Designing a minibinder against a Sphingomonas globin

The target is a globin domain-containing protein from Sphingomonas, and the sequence used here may be just one domain of it. The site is a mostly helical surface, with a hydrophobic middle and charged residues along its edge.

Target sequence: MTPRQIDLVRDSFVHILFAADEASTIFYDRLFALAPESRALFTNDRTVQGRLFMQTLAKIVTGLTAFEAMRPELRALGRRHVAYGAKDHHYAIIGDALRHVVAQFAGADFDPDTDRAWQDAYGLVAQVMIEASHEPHE

Starting minibinder, 64 residues: MSEHLRALLDLLRRFARKAKERTSDPERIREEIMEFLRTLAPLADDAEDAEEIRRFAEELAREV

All structures and binding outcomes here are computed, and none comes from an experiment.

In the starting model, the binder's first helix makes most of the contacts. Its A7, L8 and L11 gather around target T62, L11 also reaches target F13, and F15 lies against target V14, L17 and F18. Salt bridges join binder D10 to target R10, binder R14 to target D7 and D11, and binder K18 to target D109. Binder A19 and R22 meet target F18. From the second helix, E32 also meets that ring, F36 rests on target L17, and L43 on target A58 and K59. Each mutant is made from the best binder so far, the current lead, and compared with it.

R17K/F36Q is predicted to boost binding over the starting design and becomes the current lead. Binder position 17 has no lasting contact with the target before or after. At position 36, the ring that leaned on target L17 gives way to an amide that hydrogen bonds to the same residue's backbone. That bond is the likelier source of the gain, though the two replacements are not separated.

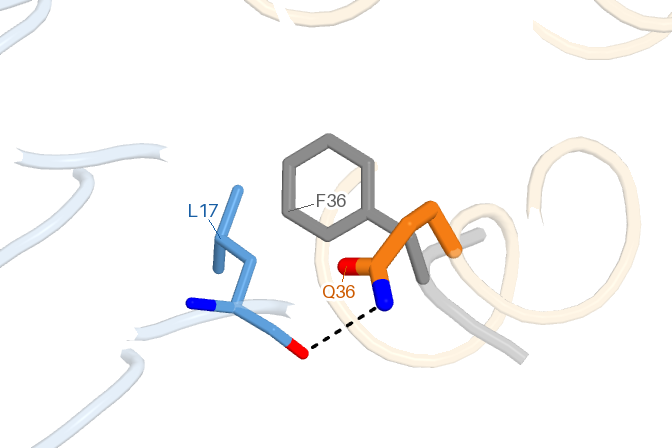
F36Q beside target L17, with the old side chain in gray, the new one in orange and the target in blue. Dashes in these pictures mark polar contacts in a single prediction; the text goes by what most predictions agree on, which may be fewer bonds.

L11V/K18T leaves predicted binding about where it was and is not kept. Valine still reaches target F13 and T62, and also meets R10. Threonine retains target V14 but gives up H15, F18 and the salt bridge to D109, which suggests that binder K18 matters less than its contacts imply.

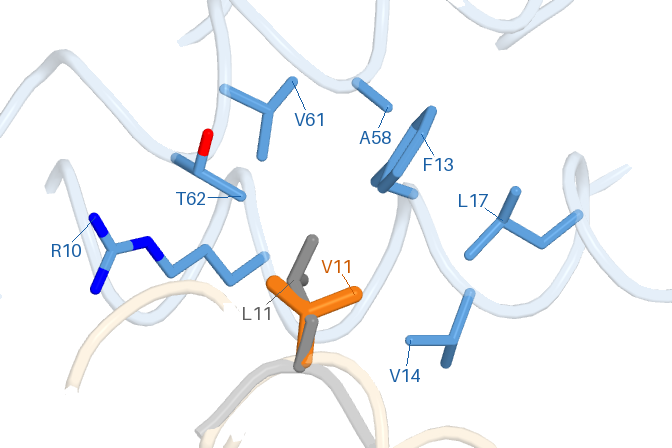
L11V among target R10, F13, V14, L17, A58, V61 and T62.

H4Q/A7G outperforms the current lead in silico and takes its place. Binder H4 only grazed target T62, and Q4 is similarly light on K59 and T62. Losing the methyl at position 7 leaves just a brush with target R10 and T62, while binder E3 now settles against target A66. Less bulk may let this end of the helix seat better, but the contacts offer no clear explanation.

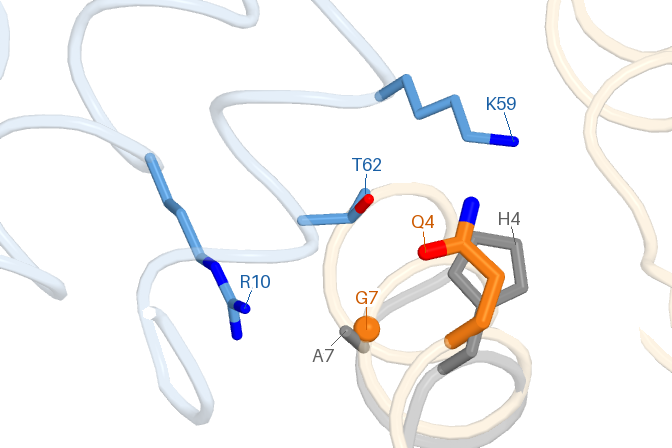
A7G and H4Q near target R10, K59 and T62.

L11F/R14Q is predicted to diminish binding sharply and is dropped. Phenylalanine keeps the leucine's partners and adds target R10. Glutamine, however, is neutral and shorter than arginine, and the salt bridges to target D7 and D11 disappear. So do the bridge from binder D10 to target R10 and the hydrogen bond from binder E3 to target T65. Lost charge pairing is a plausible cause, although the larger ring may also unsettle the helix.

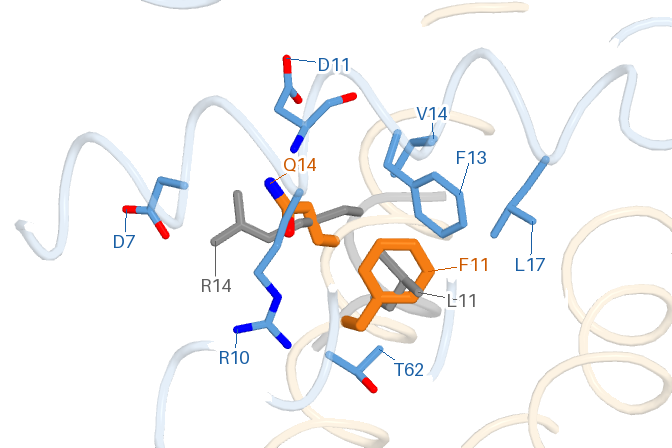
L11F and R14Q with target D7, R10, D11, F13, V14, L17 and T62.

With S24G/E32Q/T39F/P42T, predicted binding rises, and all four replacements carry forward. The clearest change is at binder position 39, where threonine hardly reached the target and phenylalanine spreads over L17, M54, Q55 and A58. A broad ring suits this largely nonpolar patch and probably contributes, though it is not tested alone. Binder Q32 stays on target F18, T42 skims target Q55 as the proline did, and loop position 24 has no regular partner on the target.

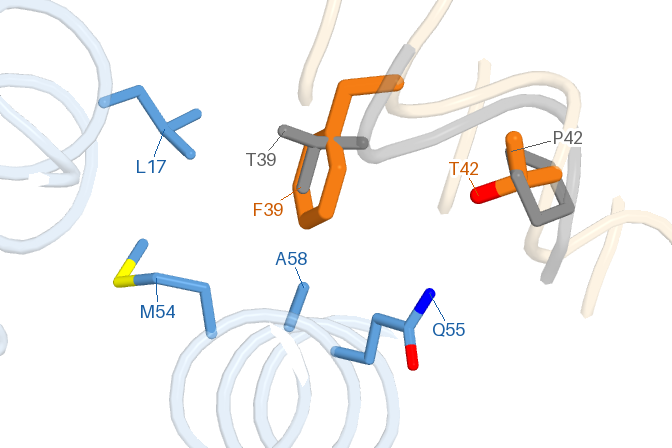
T39F and P42T facing target L17, M54, Q55 and A58.

L8K/D45A makes no appreciable difference in silico, so the current lead stands. Lysine lies on target T62 as leucine did, presumably using the hydrocarbon part of its side chain. Binder position 45, in a loop, makes no persistent contact in either form.

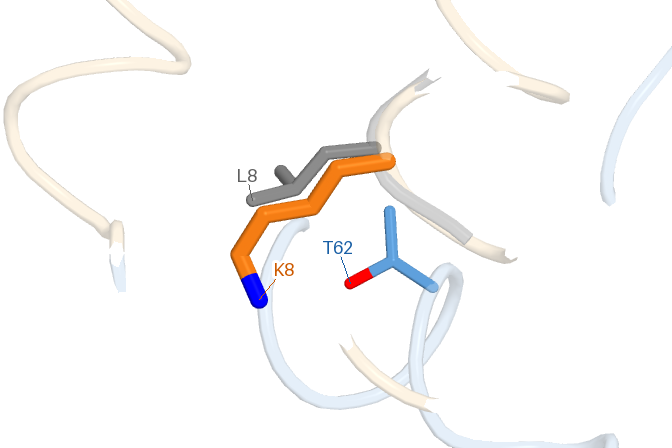
L8K next to target T62.

Q4H/F39L underperforms in silico and is set aside. The restored histidine actually gains contact, resting on target K59 and T62 and hydrogen bonding to the latter. Leucine at binder position 39, however, loses target M54, Q55 and A58 and scarcely reaches L17. The likely reading is that this position needs the ring's size and shape as well as its hydrophobicity, though histidine may carry a cost of its own.

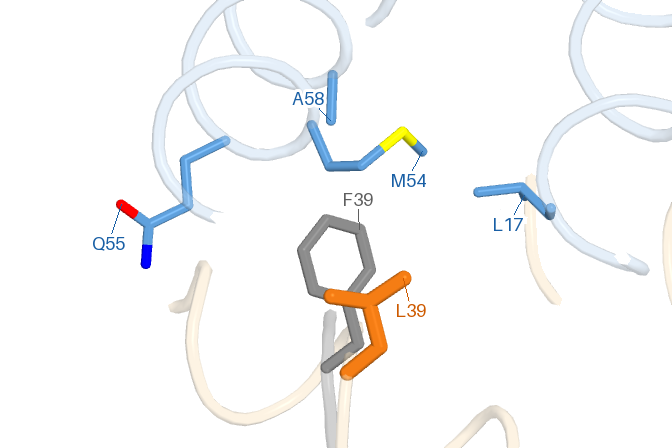
F39L opposite target L17, M54, Q55 and A58.

Q4W/R14K/K18R is predicted to diminish binding severely and is not kept. The binder can no longer be placed reliably, so there are no new contacts to read. Both basic positions keep their charge, so charge alone does not secure the interface. Lysine may fail to span target D7 and D11 as arginine did, or tryptophan may crowd the area near target K59, but both ideas are conjecture.

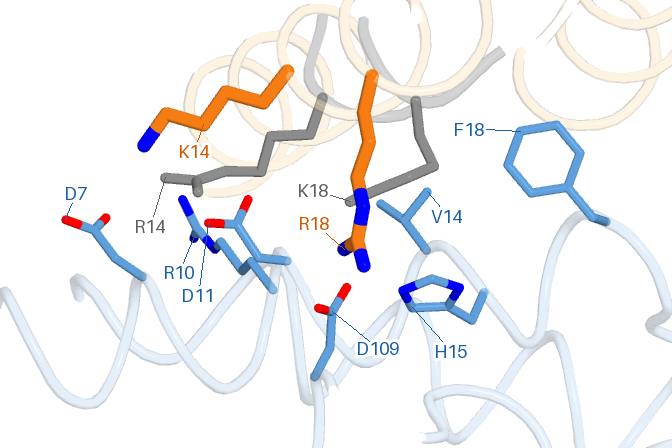
K18R and R14K, laid onto the earlier design's pose, with target D7, R10, D11, V14, H15, F18 and D109.

For K18A/E31R the prediction is essentially unchanged, and the current lead stays. Alanine holds on to target F18 while losing V14, H15 and the bridge to D109. Binder position 31 does not engage the target with either charge. Again the lysine's salt bridge looks dispensable, as such pairs often are when water competes for them.

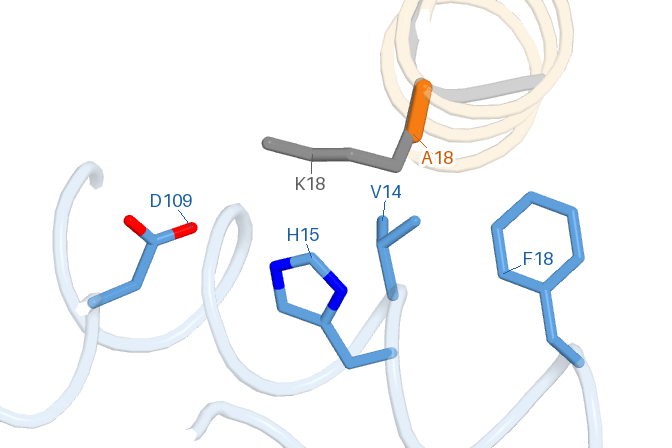
K18A with target V14, H15, F18 and D109.

E3P/L8K/L37A is predicted to boost binding and becomes the current lead. The contacts do not explain why. Binder P3 sits on target A66 and K8 on target T62, just as their predecessors did, and position 37 remains out of contact. Binder Q36 and F39 even lose their packing against target L17. Since L8K was part of an earlier neutral mutant, the gain may come from the other replacements, perhaps through proline steadying the start of the helix.

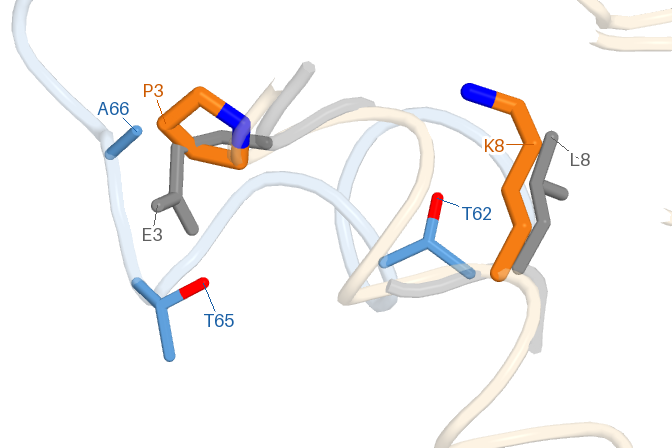
E3P and L8K alongside target T62, T65 and A66.

G7F/L11I/F15S/K18L underperforms by a wide margin in silico and is discarded. The new ring at binder position 7 touches target I6, R10, V61, T62 and T65, but the middle of the interface thins out. Isoleucine loses target L17 and T62, and serine merely grazes V14 where phenylalanine covered V14, L17 and F18. Binder L18 cannot pair with target D109, and binder R14 loses its bridge to target D7 and ends up near the like-charged R10. Added contact at the edge apparently cannot make up for these losses.

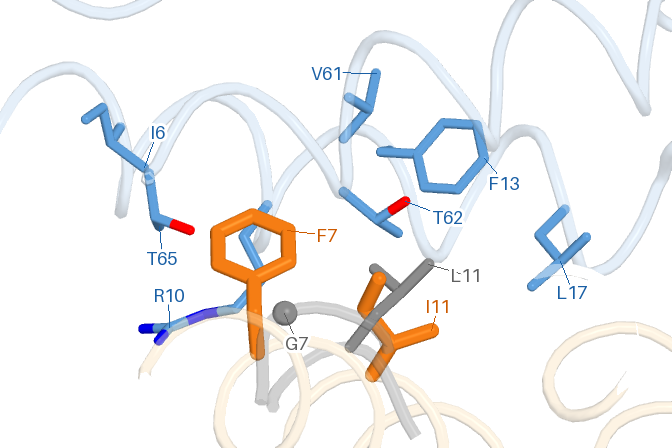
L11I and G7F with target I6, R10, F13, L17, V61, T62 and T65.

Predicted binding falls steeply with K18Q/R22L/Q32Y, which is also left behind. No dependable model of the complex emerges. All three original side chains lay against target F18, so the mutant may disrupt the enclosure around that ring. Because binder position 18 has tolerated other changes, suspicion falls more on 22 and 32.

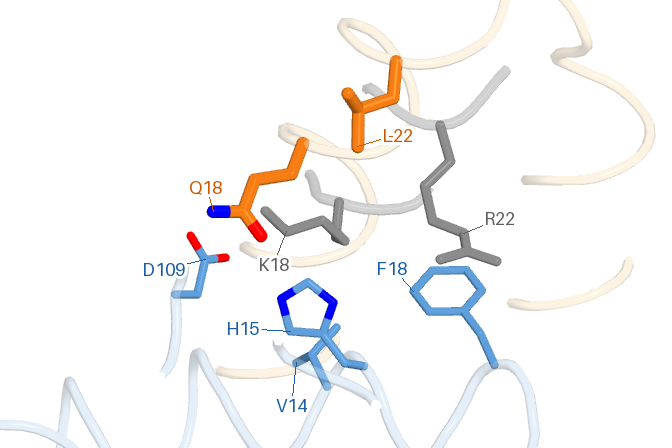
K18Q and R22L, laid onto the earlier design's pose, near target V14, H15, F18 and D109.

K8Y/L11F is predicted to diminish binding greatly, and the current lead holds. Locally little seems amiss, since tyrosine stays on target T62 and phenylalanine adds target V14 to the leucine's partners. Farther away, binder R14 loses its packing on target D11 and approaches the positive R10, while binder F39 comes off target M54. The extra bulk may alter how the helices sit. L11F has now appeared in a large predicted loss both with and without R14, though never alone.

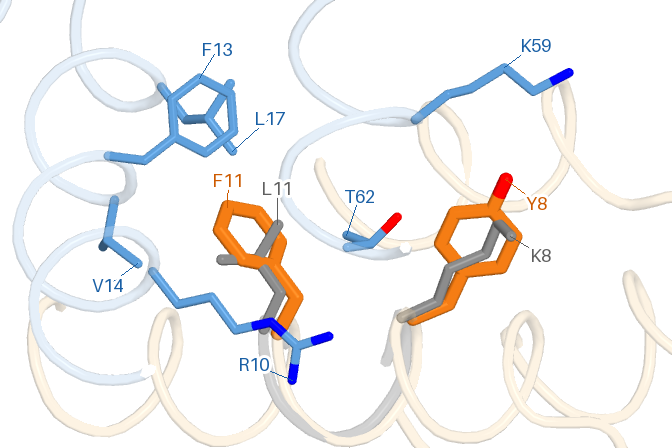
L11F and K8Y among target R10, F13, V14, L17, K59 and T62.

In silico, G7Y/K8Y heavily underperforms the current lead and is not adopted. Binder Y7 lies against target R10, T62 and T65, Y8 keeps T62, and Q4 gains a hydrogen bond to it. In exchange, binder D10 loses its salt bridge to target R10, P3 leaves target A66, and R14 no longer packs against target D7. As with G7F, a ring here coincides with lost contacts on both sides, as though it wedges the helix away.

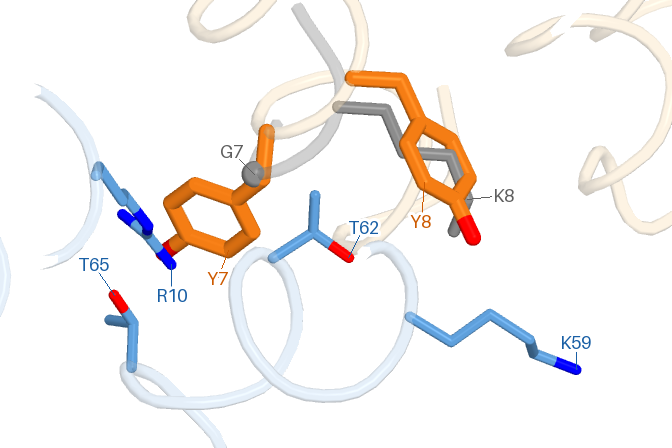
G7Y and K8Y against target R10, K59, T62 and T65.

P3Q/K18L comes out level in the predictions, so neither replacement is kept. Glutamine still meets target A66, and leucine covers target V14, H15 and F18 without the bridge to D109. Nearby changes seem to balance: binder L11 gains target R10 and V14 and binder R22 hydrogen bonds to target H15, while binder F15 loses target V14 and A19 loses target F18. This also argues against proline alone explaining the earlier gain.

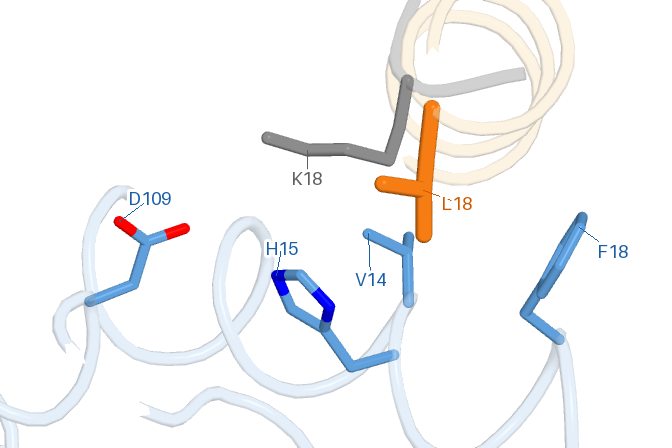
K18L beside target V14, H15, F18 and D109.

R22F/F39H/L43Y is predicted to diminish binding substantially and is rejected. Binder F22 remains on target F18, but the second helix loses much of its footing and the binder shifts. Histidine makes no lasting contact where phenylalanine covered target M54, Q55 and A58, and tyrosine keeps Q55 but loses A58. A smaller, more polar ring at position 39 probably suits this patch poorly, though the other replacements could also drive the movement.

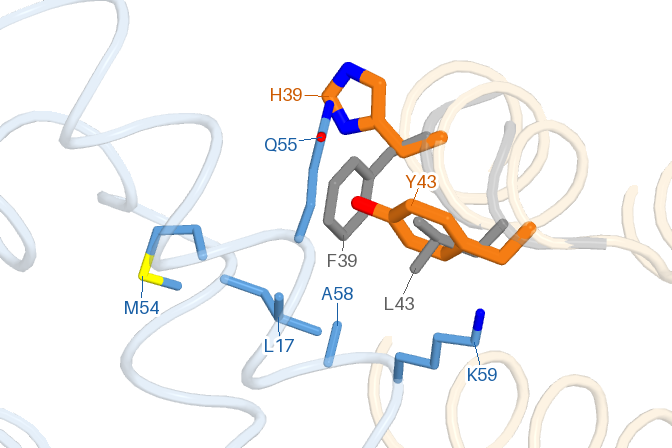
F39H and L43Y with target L17, M54, Q55, A58 and K59.

G7Q/R22D/Q32W/F39T falls far below the current lead in silico and is not kept. Its position on the target is too uncertain to interpret. It adds bulk at binder position 7, changes two neighbours of target F18 and removes the ring at 39, and any of these could contribute.

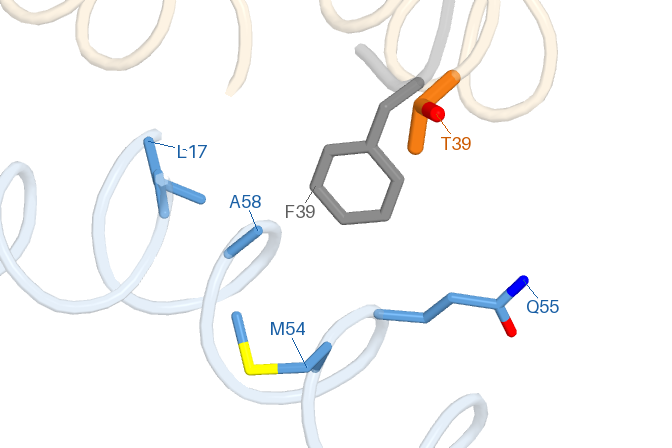
F39T, laid onto the earlier design's pose, facing target L17, M54, Q55 and A58.

The best design overall is therefore the one reached with E3P/L8K/L37A. Relative to the start it carries E3P/H4Q/A7G/L8K/R17K/S24G/E32Q/F36Q/L37A/T39F/P42T. It is predicted to bind far better, and its interface is modelled with confidence.

Final sequence: MSPQLRGKLDLLRRFAKKAKERTGDPERIREQIMEQARFLATLADDAEDAEEIRRFAEELAREV

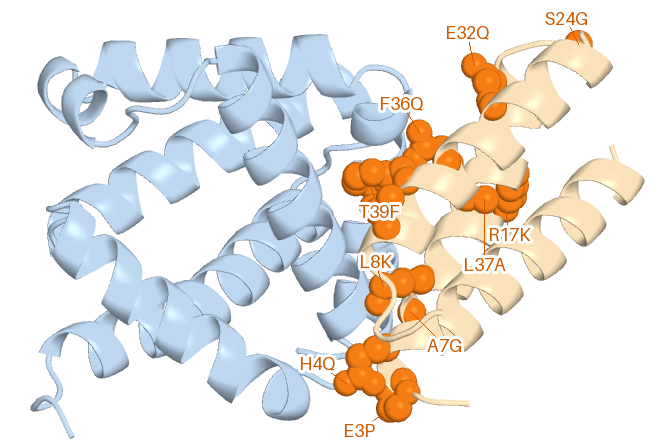
The whole final complex, with the target in pale blue, the binder in pale orange and the side chains that differ from the start as orange spheres.

Against this target, the predictions favor a hydrophobic centre on the binder's first helix: a moderate aliphatic side chain such as L11 on target F13, L17 and T62, and F15 across target V14, L17 and F18. Beside it they favor complementary charges, with binder R14 facing target D7 and D11 and binder D10 facing target R10. On the second helix they favor glutamine at 36 to bond with the backbone of target L17, phenylalanine at 39 over target M54, Q55 and A58, and leucine next to it at 43. Binder A19, R22 and Q32 are best left around target F18, whereas position 18 can do without its salt bridge.

The predictions also favor keeping binder position 7 very small. The changes to avoid are aromatic bulk at 7, 8 or 11, smaller or more polar side chains at 15 or 39, and loss of the arginine at 14 or 22. Each of these preferences is inferred from mutants carrying several replacements at once.